# Editing a minibinder against the small subunit of 4-hydroxyphenylacetate decarboxylase

A tyrosine, carried on a strand near a tryptophan and a phenylalanine, marks the site studied here on the small subunit of 4-hydroxyphenylacetate decarboxylase from Bacillota. All structures and outcomes are computed, not measured, and each effect reflects how a model rates the interface.

Target: MTNIDLKHNDCRNFIPVDVAKGICRRTEQLIVIDSPVCPNFTALPKCKNCSHFSASETEEFIGTCEAEKSKPWTYSELIAVTCEMYNAAK

Starting binder: GLKKLLDKALDKIKDIIKKSGGDKEKIYNGMTKIGNTVIDHIKSLKDILIFIRDVLDIVKKNASKKQKKLIHRILTNLLALHQYLSPN

Predicted structure:
């Protein structure tokens, strides 16, 4: 395990219980959001991982979704599992 | 109303940033309490995203790099929790 920058809430198996912690559905163990991820990591689609996401040059963690004509702003960490326009960035 | 509650939450976040210094535990505990209150009162994704953007602006203007990183992790989990609890 060498991915120190990965967060548990990037994983499909993470179930949040409050703003600072959650439970892994595979291990059923309590996880604080700063702890290392495990080998069972499975990526959760988020706007930051979408080819349509254009990051702001001046505001961290914020960008626009270029899949829509109005290019609405969005948060990079927004979960995109229900987005029909989601396309994984290369 | 909701606007008054959210404005108070933003003021409290600014106070936490200014008063905590390098004490990560104070940031963690204060932000967790505020975030749990916010999640109980915001029902729409649009409103939670606006709140997050407002907090990020306060953090940009007032917080150290270490404080910013921790607060961002908390805001990310707040969003995840909202999307989990509010399936509309």
């Amino acid at each position: 395990m060498t991915n120190i920058d990965l967060k548990h809430n990037d994983c499909r198996n993470f179930i949040p219980v409050d703003v600072a912690k959650g439970i892994c559905r595979r291990t059923e163990q309590l996880i604080v959001i700063d702890s290392p991820v495990c080998p069972n990591f499975t990526a959760l689609p988020k706007c930051k991982n979408c080819s349509h996401f254009s990051a702001s040059e001046t505001e961290e963690f914020i960008g626009t979704c270029e899949a829509e004509k109005s290019k609405p702003w969005t948060y990079s960490e927004l979960i995109a599992v229900t987005c029909e326009m989601y396309n994984a960035a290369k | 109303g909701l606007k008054k509650l959210l404005d108070k939450a933003l003021d409290k976040i600014k106070d936490i940033i200014k008063k905590s210094g390098g004490d990560k535990e104070k940031i963690y505990n204060g932000m967790t309490k505020i975030g749990n209150t916010v999640i109980d009162h915001i029902k729409s994704l649009k409103d939670i995203l606006i709140f997050i953007r407002d907090v990020l602006d306060i953090v940009k203007k007032n917080a150290s790099k270490k404080q910013k990183k921790l607060i961002h992790r908390i805001l990310t989990n707040l969003l995840a929790l909202h999307q989990y609890l509010s399936p509309n």

Each variant edits the reference, the best binder so far, and is compared with it.

## Lysine 68 to glutamate, tyrosine 84 to lysine

What follows from two changes of charge in helix 4?

Prediction: Predicted affinity is about level, and the reference stays. Binder Glu68 sits near the like-charged target Glu60, while binder Lys84 keeps the tyrosine's contact with target Pro16 but loses Ile15. Together these apparent drawbacks are tolerated.

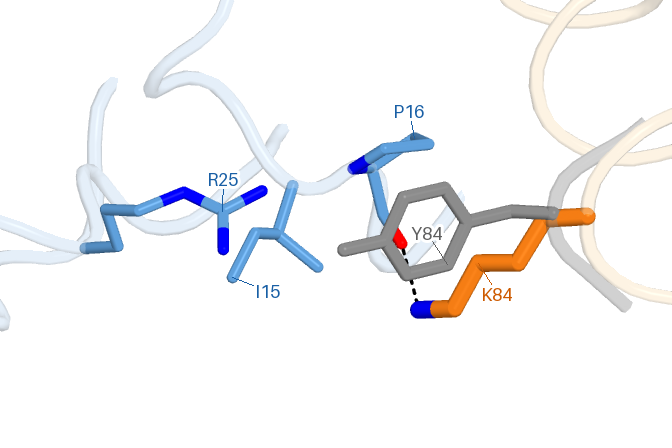
Tyrosine 84 to lysine beside target Ile15, Pro16 and Arg25, with the old side chain gray, the new one orange and the target blue. Throughout, dashed lines are the polar contacts of just the one model drawn; some don't hold up in repeat predictions, and the text doesn't count them.

## Leucine 75 to isoleucine, leucine 79 to isoleucine

Does side-chain branching matter at these helix 4 positions?

Prediction: The calculation shows no real preference, so neither edit is kept. Binder Ile75 rests against target Tyr75, which the leucine only grazed, and binder Ile79 still meets target Tyr75 and Leu78. Either hydrophobic shape seems to fit.

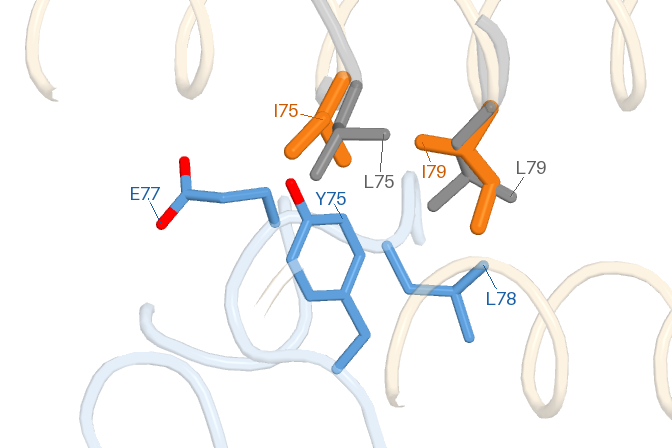
Leucines 75 and 79 to isoleucine, near target Tyr75, Glu77 and Leu78.

## Leucine 56 to valine, histidine 72 to phenylalanine

How does a shorter helix 3 side chain fare alongside a nonpolar ring in helix 4?

Prediction: Predicted affinity hardly moves, and the reference stands. Binder Val56 gives up most of the leucine's packing against target Phe61, Ile62 and Tyr75. Binder Phe72 retains target Phe61 and hydrogen-bonds to Tyr75 through its own backbone.

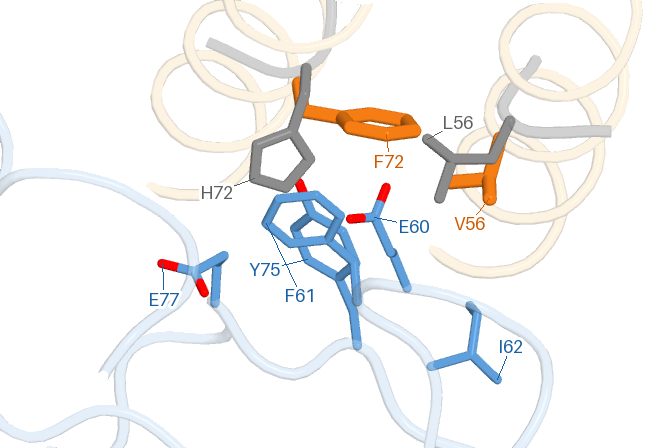
Leucine 56 to valine and histidine 72 to phenylalanine, near target Phe61, Ile62 and Tyr75.

## Aspartate 7 to proline, histidine 72 to tryptophan

What do a proline in helix 1 and a larger ring in helix 4 bring?

Prediction: Predicted affinity rises, making this the reference. Binder position 7 has no steady target contact, and Trp72 keeps the histidine's partners, target Phe61, Tyr75 and Glu77. Binder Arg73 trades its salt bridge to target Asp34 for contacts with Asp5, Lys7 and Asn9. That shift may help, but neither edit clearly explains it.

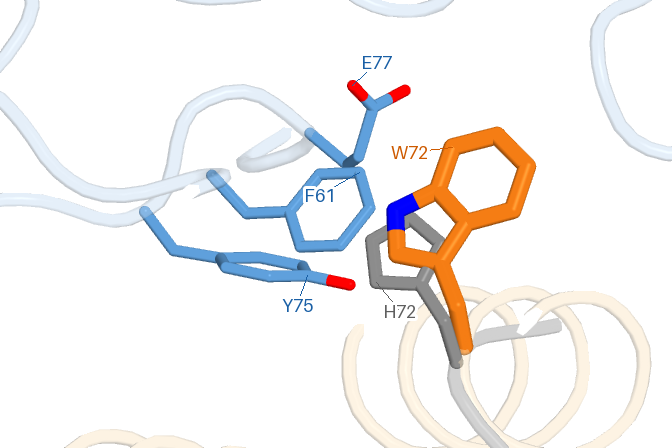
Histidine 72 to tryptophan, beside target Phe61, Tyr75 and Glu77.

## Isoleucine 74 to proline, leucine 81 to valine

What happens when two helix 4 side chains shrink?

Prediction: This variant is predicted to bind more tightly and becomes the reference. Binder Pro74 keeps target Ile33 but releases Val19, and binder Val81 retains target Pro16 and Asp18. Packing appears elsewhere, including binder Thr76 against target Tyr75, so the smaller residues may let the helix settle differently.

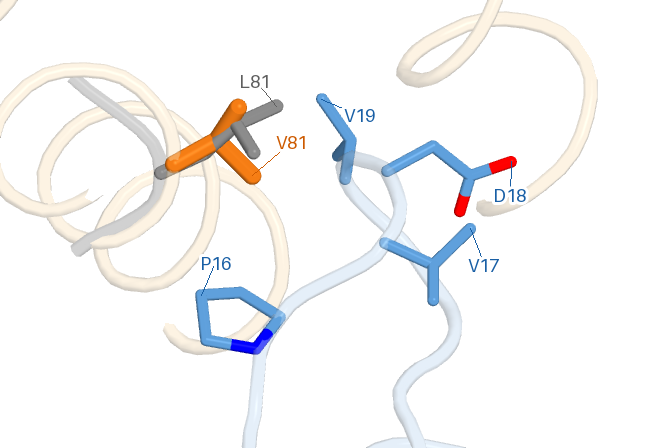
Leucine 81 to valine, beside target Pro16, Val17, Asp18 and Val19.

## Glutamine 83 to tyrosine, tyrosine 84 to isoleucine

How do these neighbors late in helix 4 respond?

Prediction: Predicted affinity falls, and both edits are dropped. Binder Tyr83 loses the glutamine's hydrogen bond to the target Ile79 backbone, and binder Ile84 no longer reaches target Ile15. An earlier variant tolerated losing Ile15, which casts more suspicion on position 83.

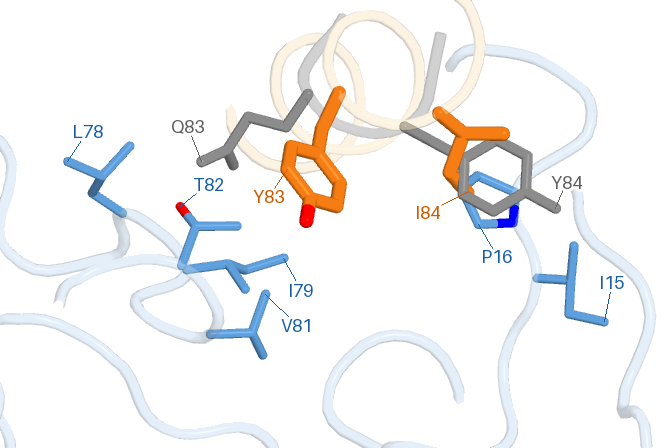
Glutamine 83 to tyrosine and tyrosine 84 to isoleucine, near target Ile15, Pro16 and Ile79.

## Isoleucine 52 to valine, leucine 85 to arginine

What comes of trimming helix 3 and adding a charge to helix 4?

Prediction: The calculation favors this pair, which enters the reference. Binder Val52 still lies against target Tyr75. Where the leucine had no steady partner, binder Arg85 donates a hydrogen bond to the target Val17 backbone, a plausible source of the gain.

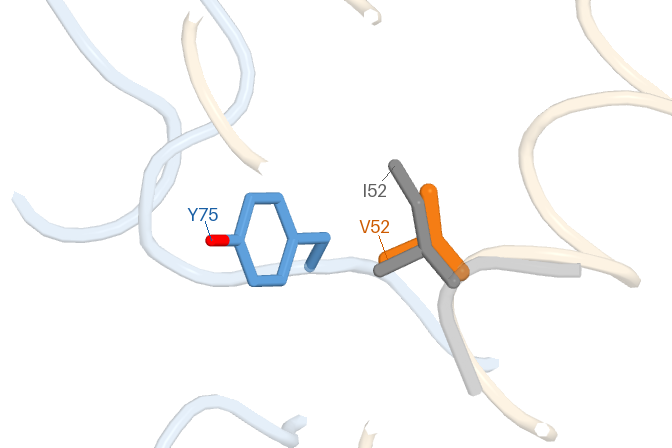
Isoleucine 52 to valine, beside target Tyr75.

## Arginine 53 to leucine, leucine 56 to glutamine

Can helix 3 swap its polar and nonpolar positions?

Prediction: Predicted affinity is lower, so the reference holds. Binder Leu53 adds target Ile62 and Tyr75 to the arginine's Trp73 contact, and binder Gln56 hydrogen-bonds to target Tyr75. However, binder Trp72 and Thr76 lose their bonds to that tyrosine, perhaps outweighing the additions.

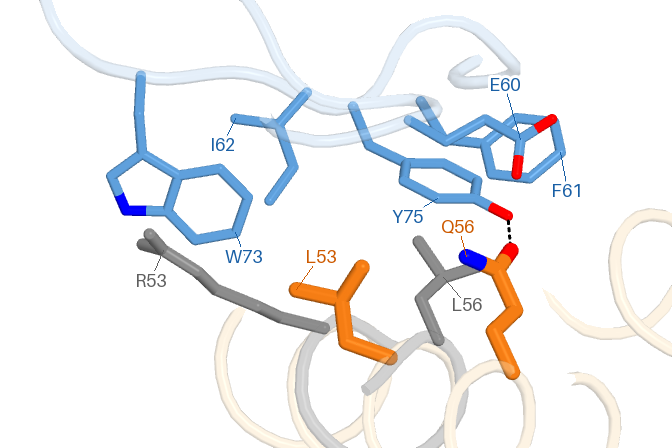
Arginine 53 to leucine and leucine 56 to glutamine, near target Phe61, Ile62, Trp73 and Tyr75.

## Lysine 24 to isoleucine, arginine 85 to lysine

What if helix 2 loses a lysine and helix 4 gains one?

Prediction: Predicted affinity falls sharply, and the variant is discarded. The model cannot place it reliably, so its contacts are unknown. In the reference, binder Lys24 forms a salt bridge with target Asp34, which isoleucine cannot do, and binder Arg85 bonds to the target Val17 backbone. Either edit could be responsible.

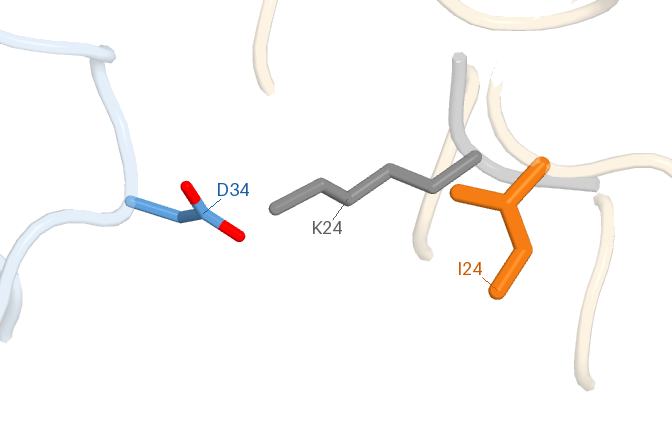
Lysine 24 to isoleucine near target Asp34, with the variant overlaid on the reference pose.

## Threonine 32 to valine, proline 74 to valine

How do valines fare in helices 2 and 4?

Prediction: The variant is predicted to bind more weakly and is set aside. Binder Val32 adds target Val19 to the threonine's Asp18 contact, while binder Val74 moves from target Ile33 to Val19. Binder Thr76 stops packing against target Tyr75, hinting that an arrangement gained alongside the proline is undone.

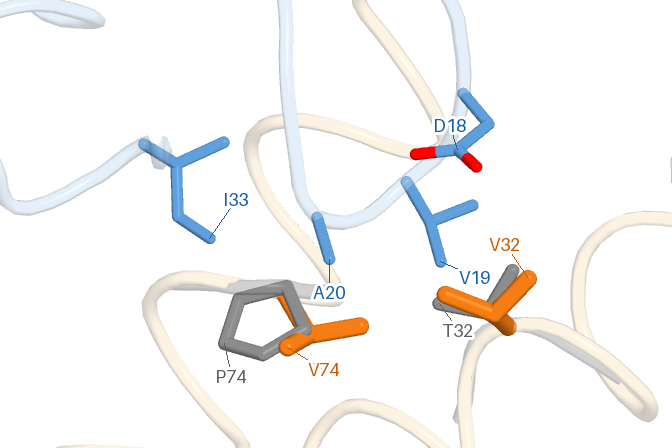
Threonine 32 and proline 74 to valine, near target Asp18, Val19 and Ile33.

## Tyrosine 28 to phenylalanine, arginine 85 to tyrosine

What results from removing a hydroxyl in helix 2 and adding one in helix 4?

Prediction: Predicted affinity is essentially unchanged, as is the reference. Binder Phe28 covers the same target Ala20, Val32, Ile33 and Asp34, suggesting that the ring matters more than the hydroxyl. Binder Tyr85 bonds to the backbone of target Pro16 instead of Val17.

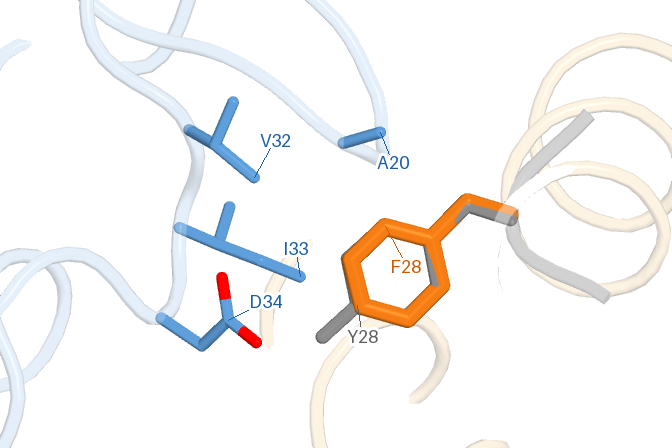
Tyrosine 28 to phenylalanine, beside target Ala20, Val32, Ile33 and Asp34.

## Isoleucine 39 to valine, valine 52 to arginine

How does a trim in helix 2 combine with a charge in helix 3?

Prediction: The calculation strongly disfavors this variant, and it is dropped. Binder position 39 has no steady target contact either way. Binder Arg52 leaves target Tyr75 for Phe61, and binder Leu56 also loses that tyrosine. A long, charged side chain probably disrupts this hydrophobic patch.

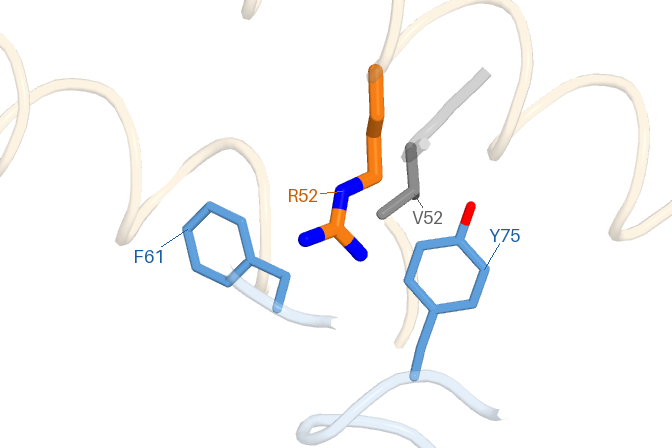
Valine 52 to arginine, near target Phe61 and Tyr75.

## Leucine 56 to glutamate, arginine 73 to leucine

What follows when helix 3 gains an acid and helix 4 loses a base?

Prediction: Predicted affinity decreases, and neither edit survives. Binder Glu56 loses target Ile62 and Tyr75 and approaches the like-charged Glu59. Binder Leu73 cannot reproduce the arginine's hydrogen bonds to the target Asp5 backbone and Asn9, or its salt bridge to Asp10. Both edits may carry a cost.

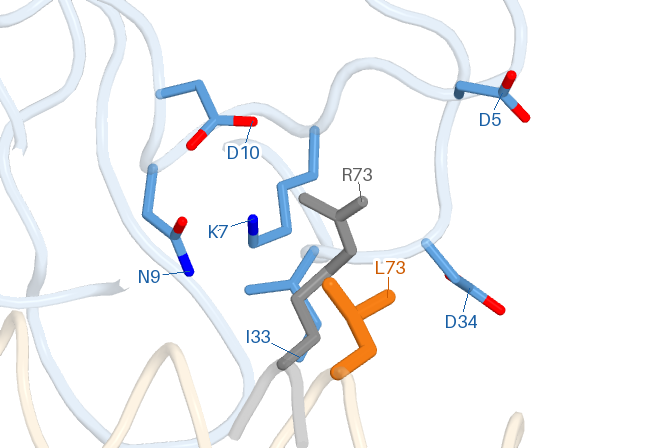
Arginine 73 to leucine, among target Asp5, Asn9, Asp10 and Asp34.

## Tryptophan 72 to histidine, proline 87 to arginine

What happens when histidine returns and helix 4 gains an arginine near its end?

Prediction: Predicted affinity increases, giving a new reference. Binder His72 keeps target Phe61 and hydrogen-bonds to Tyr75. Binder Arg87 lies against target Val81 and Thr82, where proline had no steady contact. The extended interface may explain the gain, and tryptophan appears dispensable.

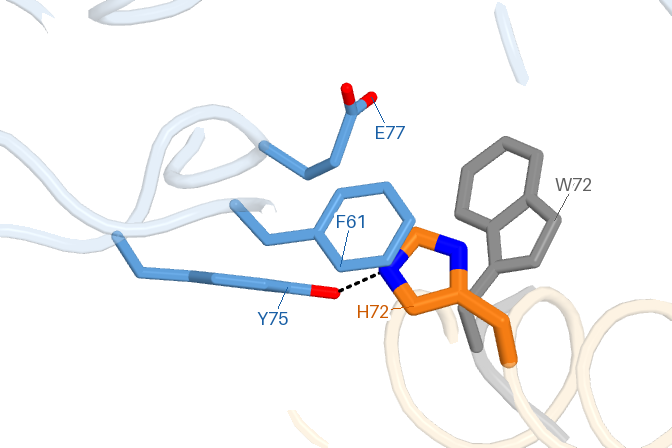
Tryptophan 72 to histidine, beside target Phe61, Tyr75 and Glu77.

## Threonine 32 to lysine, arginine 73 to phenylalanine

Can helix 2 take a charge while helix 4 trades one for a ring?

Prediction: This pair is disfavored by the calculation and left behind. Binder Lys32, like the threonine, only brushes the target. Binder Phe73 retains packing against target Lys7, Ile33 and Asp34 but loses the arginine's polar bonds, the likelier cause.

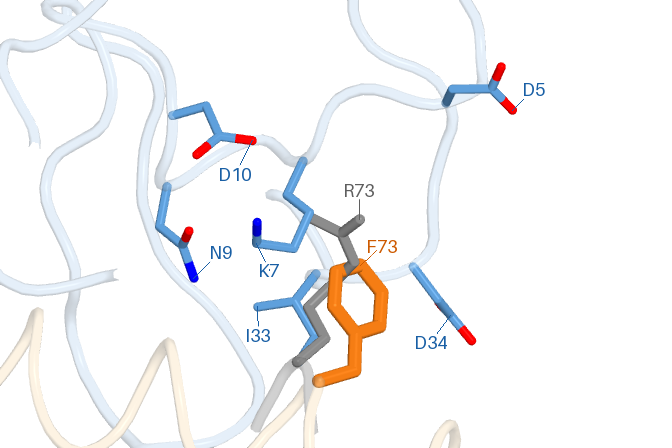
Arginine 73 to phenylalanine, among target Asp5, Asn9, Asp10 and Asp34.

## Threonine 76 to phenylalanine, glutamine 83 to valine

How does helix 4 fare with two polar residues made hydrophobic?

Prediction: The variant is predicted to bind more weakly, so the reference remains. Binder Phe76 packs against target Phe61, Tyr75 and Glu77 but forfeits the threonine's hydrogen bond to Tyr75. Binder Val83 loses the bond to the target Ile79 backbone. Added packing apparently fails to compensate.

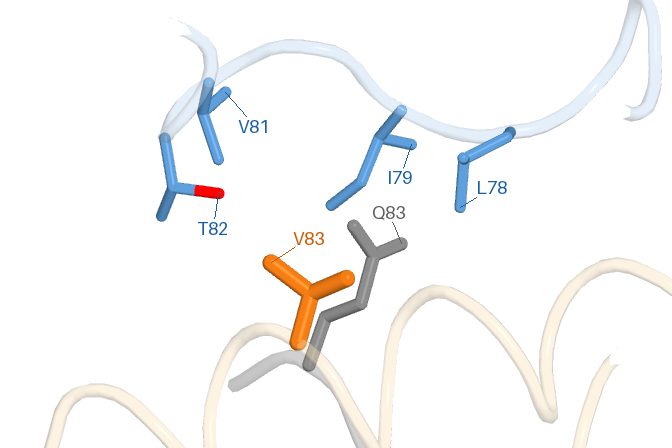
Glutamine 83 to valine, near target Leu78, Ile79, Val81 and Thr82.

## Threonine 32 to methionine, arginine 73 to valine

What do a longer side chain in helix 2 and a shorter one in helix 4 produce?

Prediction: Predicted affinity is lower, and the edits are not kept. Binder Met32 gains packing against target Ala20, but binder Val73 holds only target Lys7 and Ile33. Every replacement of Arg73 accompanies a decline, suggesting that its polar bonds matter, though none is tested alone.

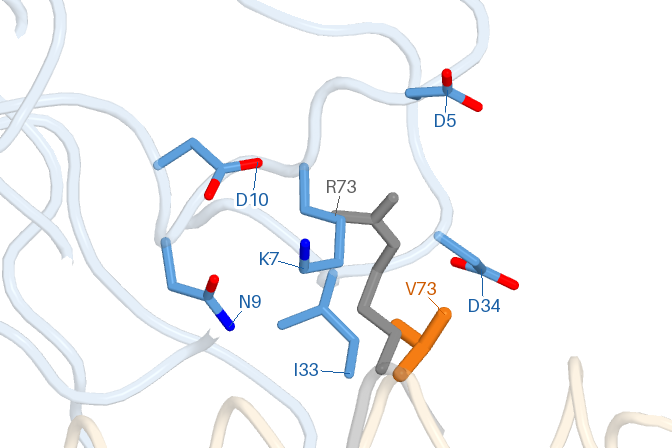
Arginine 73 to valine, among target Lys7, Asn9, Asp10 and Ile33.

## Tyrosine 28 to leucine, leucine 78 to glutamine

What is the effect of an aliphatic residue in helix 2 and an amide in helix 4?

Prediction: Predicted affinity is far lower, and the reference is retained. Binder Leu28 merely grazes target Ile33, abandoning the ring's broad contact, and binder Arg73 loses packing too. Binder Gln78 still touches target Val19. Since phenylalanine is tolerated at 28, the missing ring is a likely cause, although the amide may contribute.

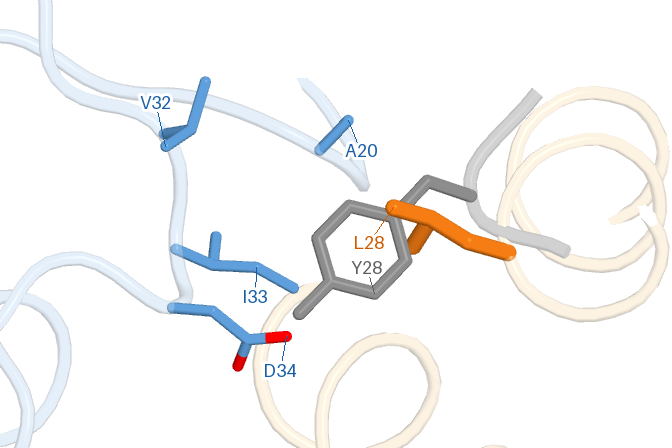
Tyrosine 28 to leucine, near target Ala20, Val32, Ile33 and Asp34.

## The resulting binder

The best design carries Pro7, Val52, Pro74, Val81, Arg85 and Arg87, with His72 restored. Its modelled interface is confident, and its predicted affinity is far higher than the starting binder's.

Final binder: GLKKLLPKALDKIKDIIKKSGGDKEKIYNGMTKIGNTVIDHIKSLKDILIFVRDVLDIVKKNASKKQKKLIHRPLTNLLAVHQYRSRN

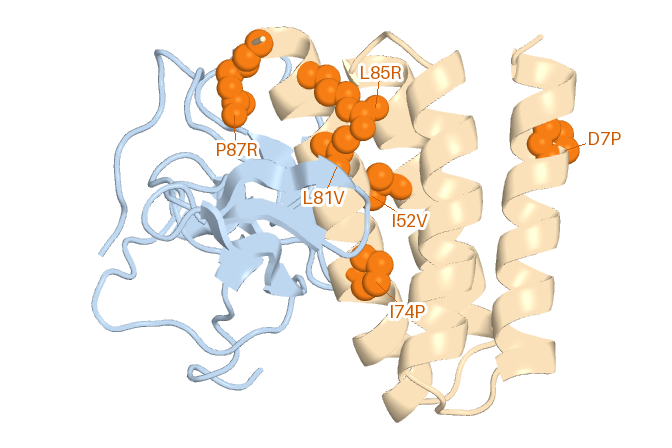
The final complex, with the target pale blue, the binder pale orange and side chains that differ from the start as orange spheres.

## What this target wants

Because the edits come in pairs, preferences at single positions are inferences. Around target Phe61 and Tyr75, the predictions favor compact hydrophobic residues at binder positions 52, 56 and 79, a ring at 72, and a hydrogen-bonding threonine at 76.

At target Ala20 and Val32 to Asp34, they favor an aromatic ring at binder position 28, with Lys24 and Pro74 alongside. Binder Arg73 suits the polar patch of target Asp5, Asn9 and Asp10.

Binder Asn77, never edited, bonds to the backbone of target Asp18 and Val19. Further along helix 4, the predictions favor a small hydrophobic residue at 81, glutamine at 83 and arginine or tyrosine at 85 to bond with the target backbone, and arginine at 87 to reach target Val81 and Thr82.

They disfavor arginine at binder position 52, polar residues at 56, losing the ring at 28, and exchanging the polar bonds of positions 24, 73, 76 or 83 for hydrophobic packing.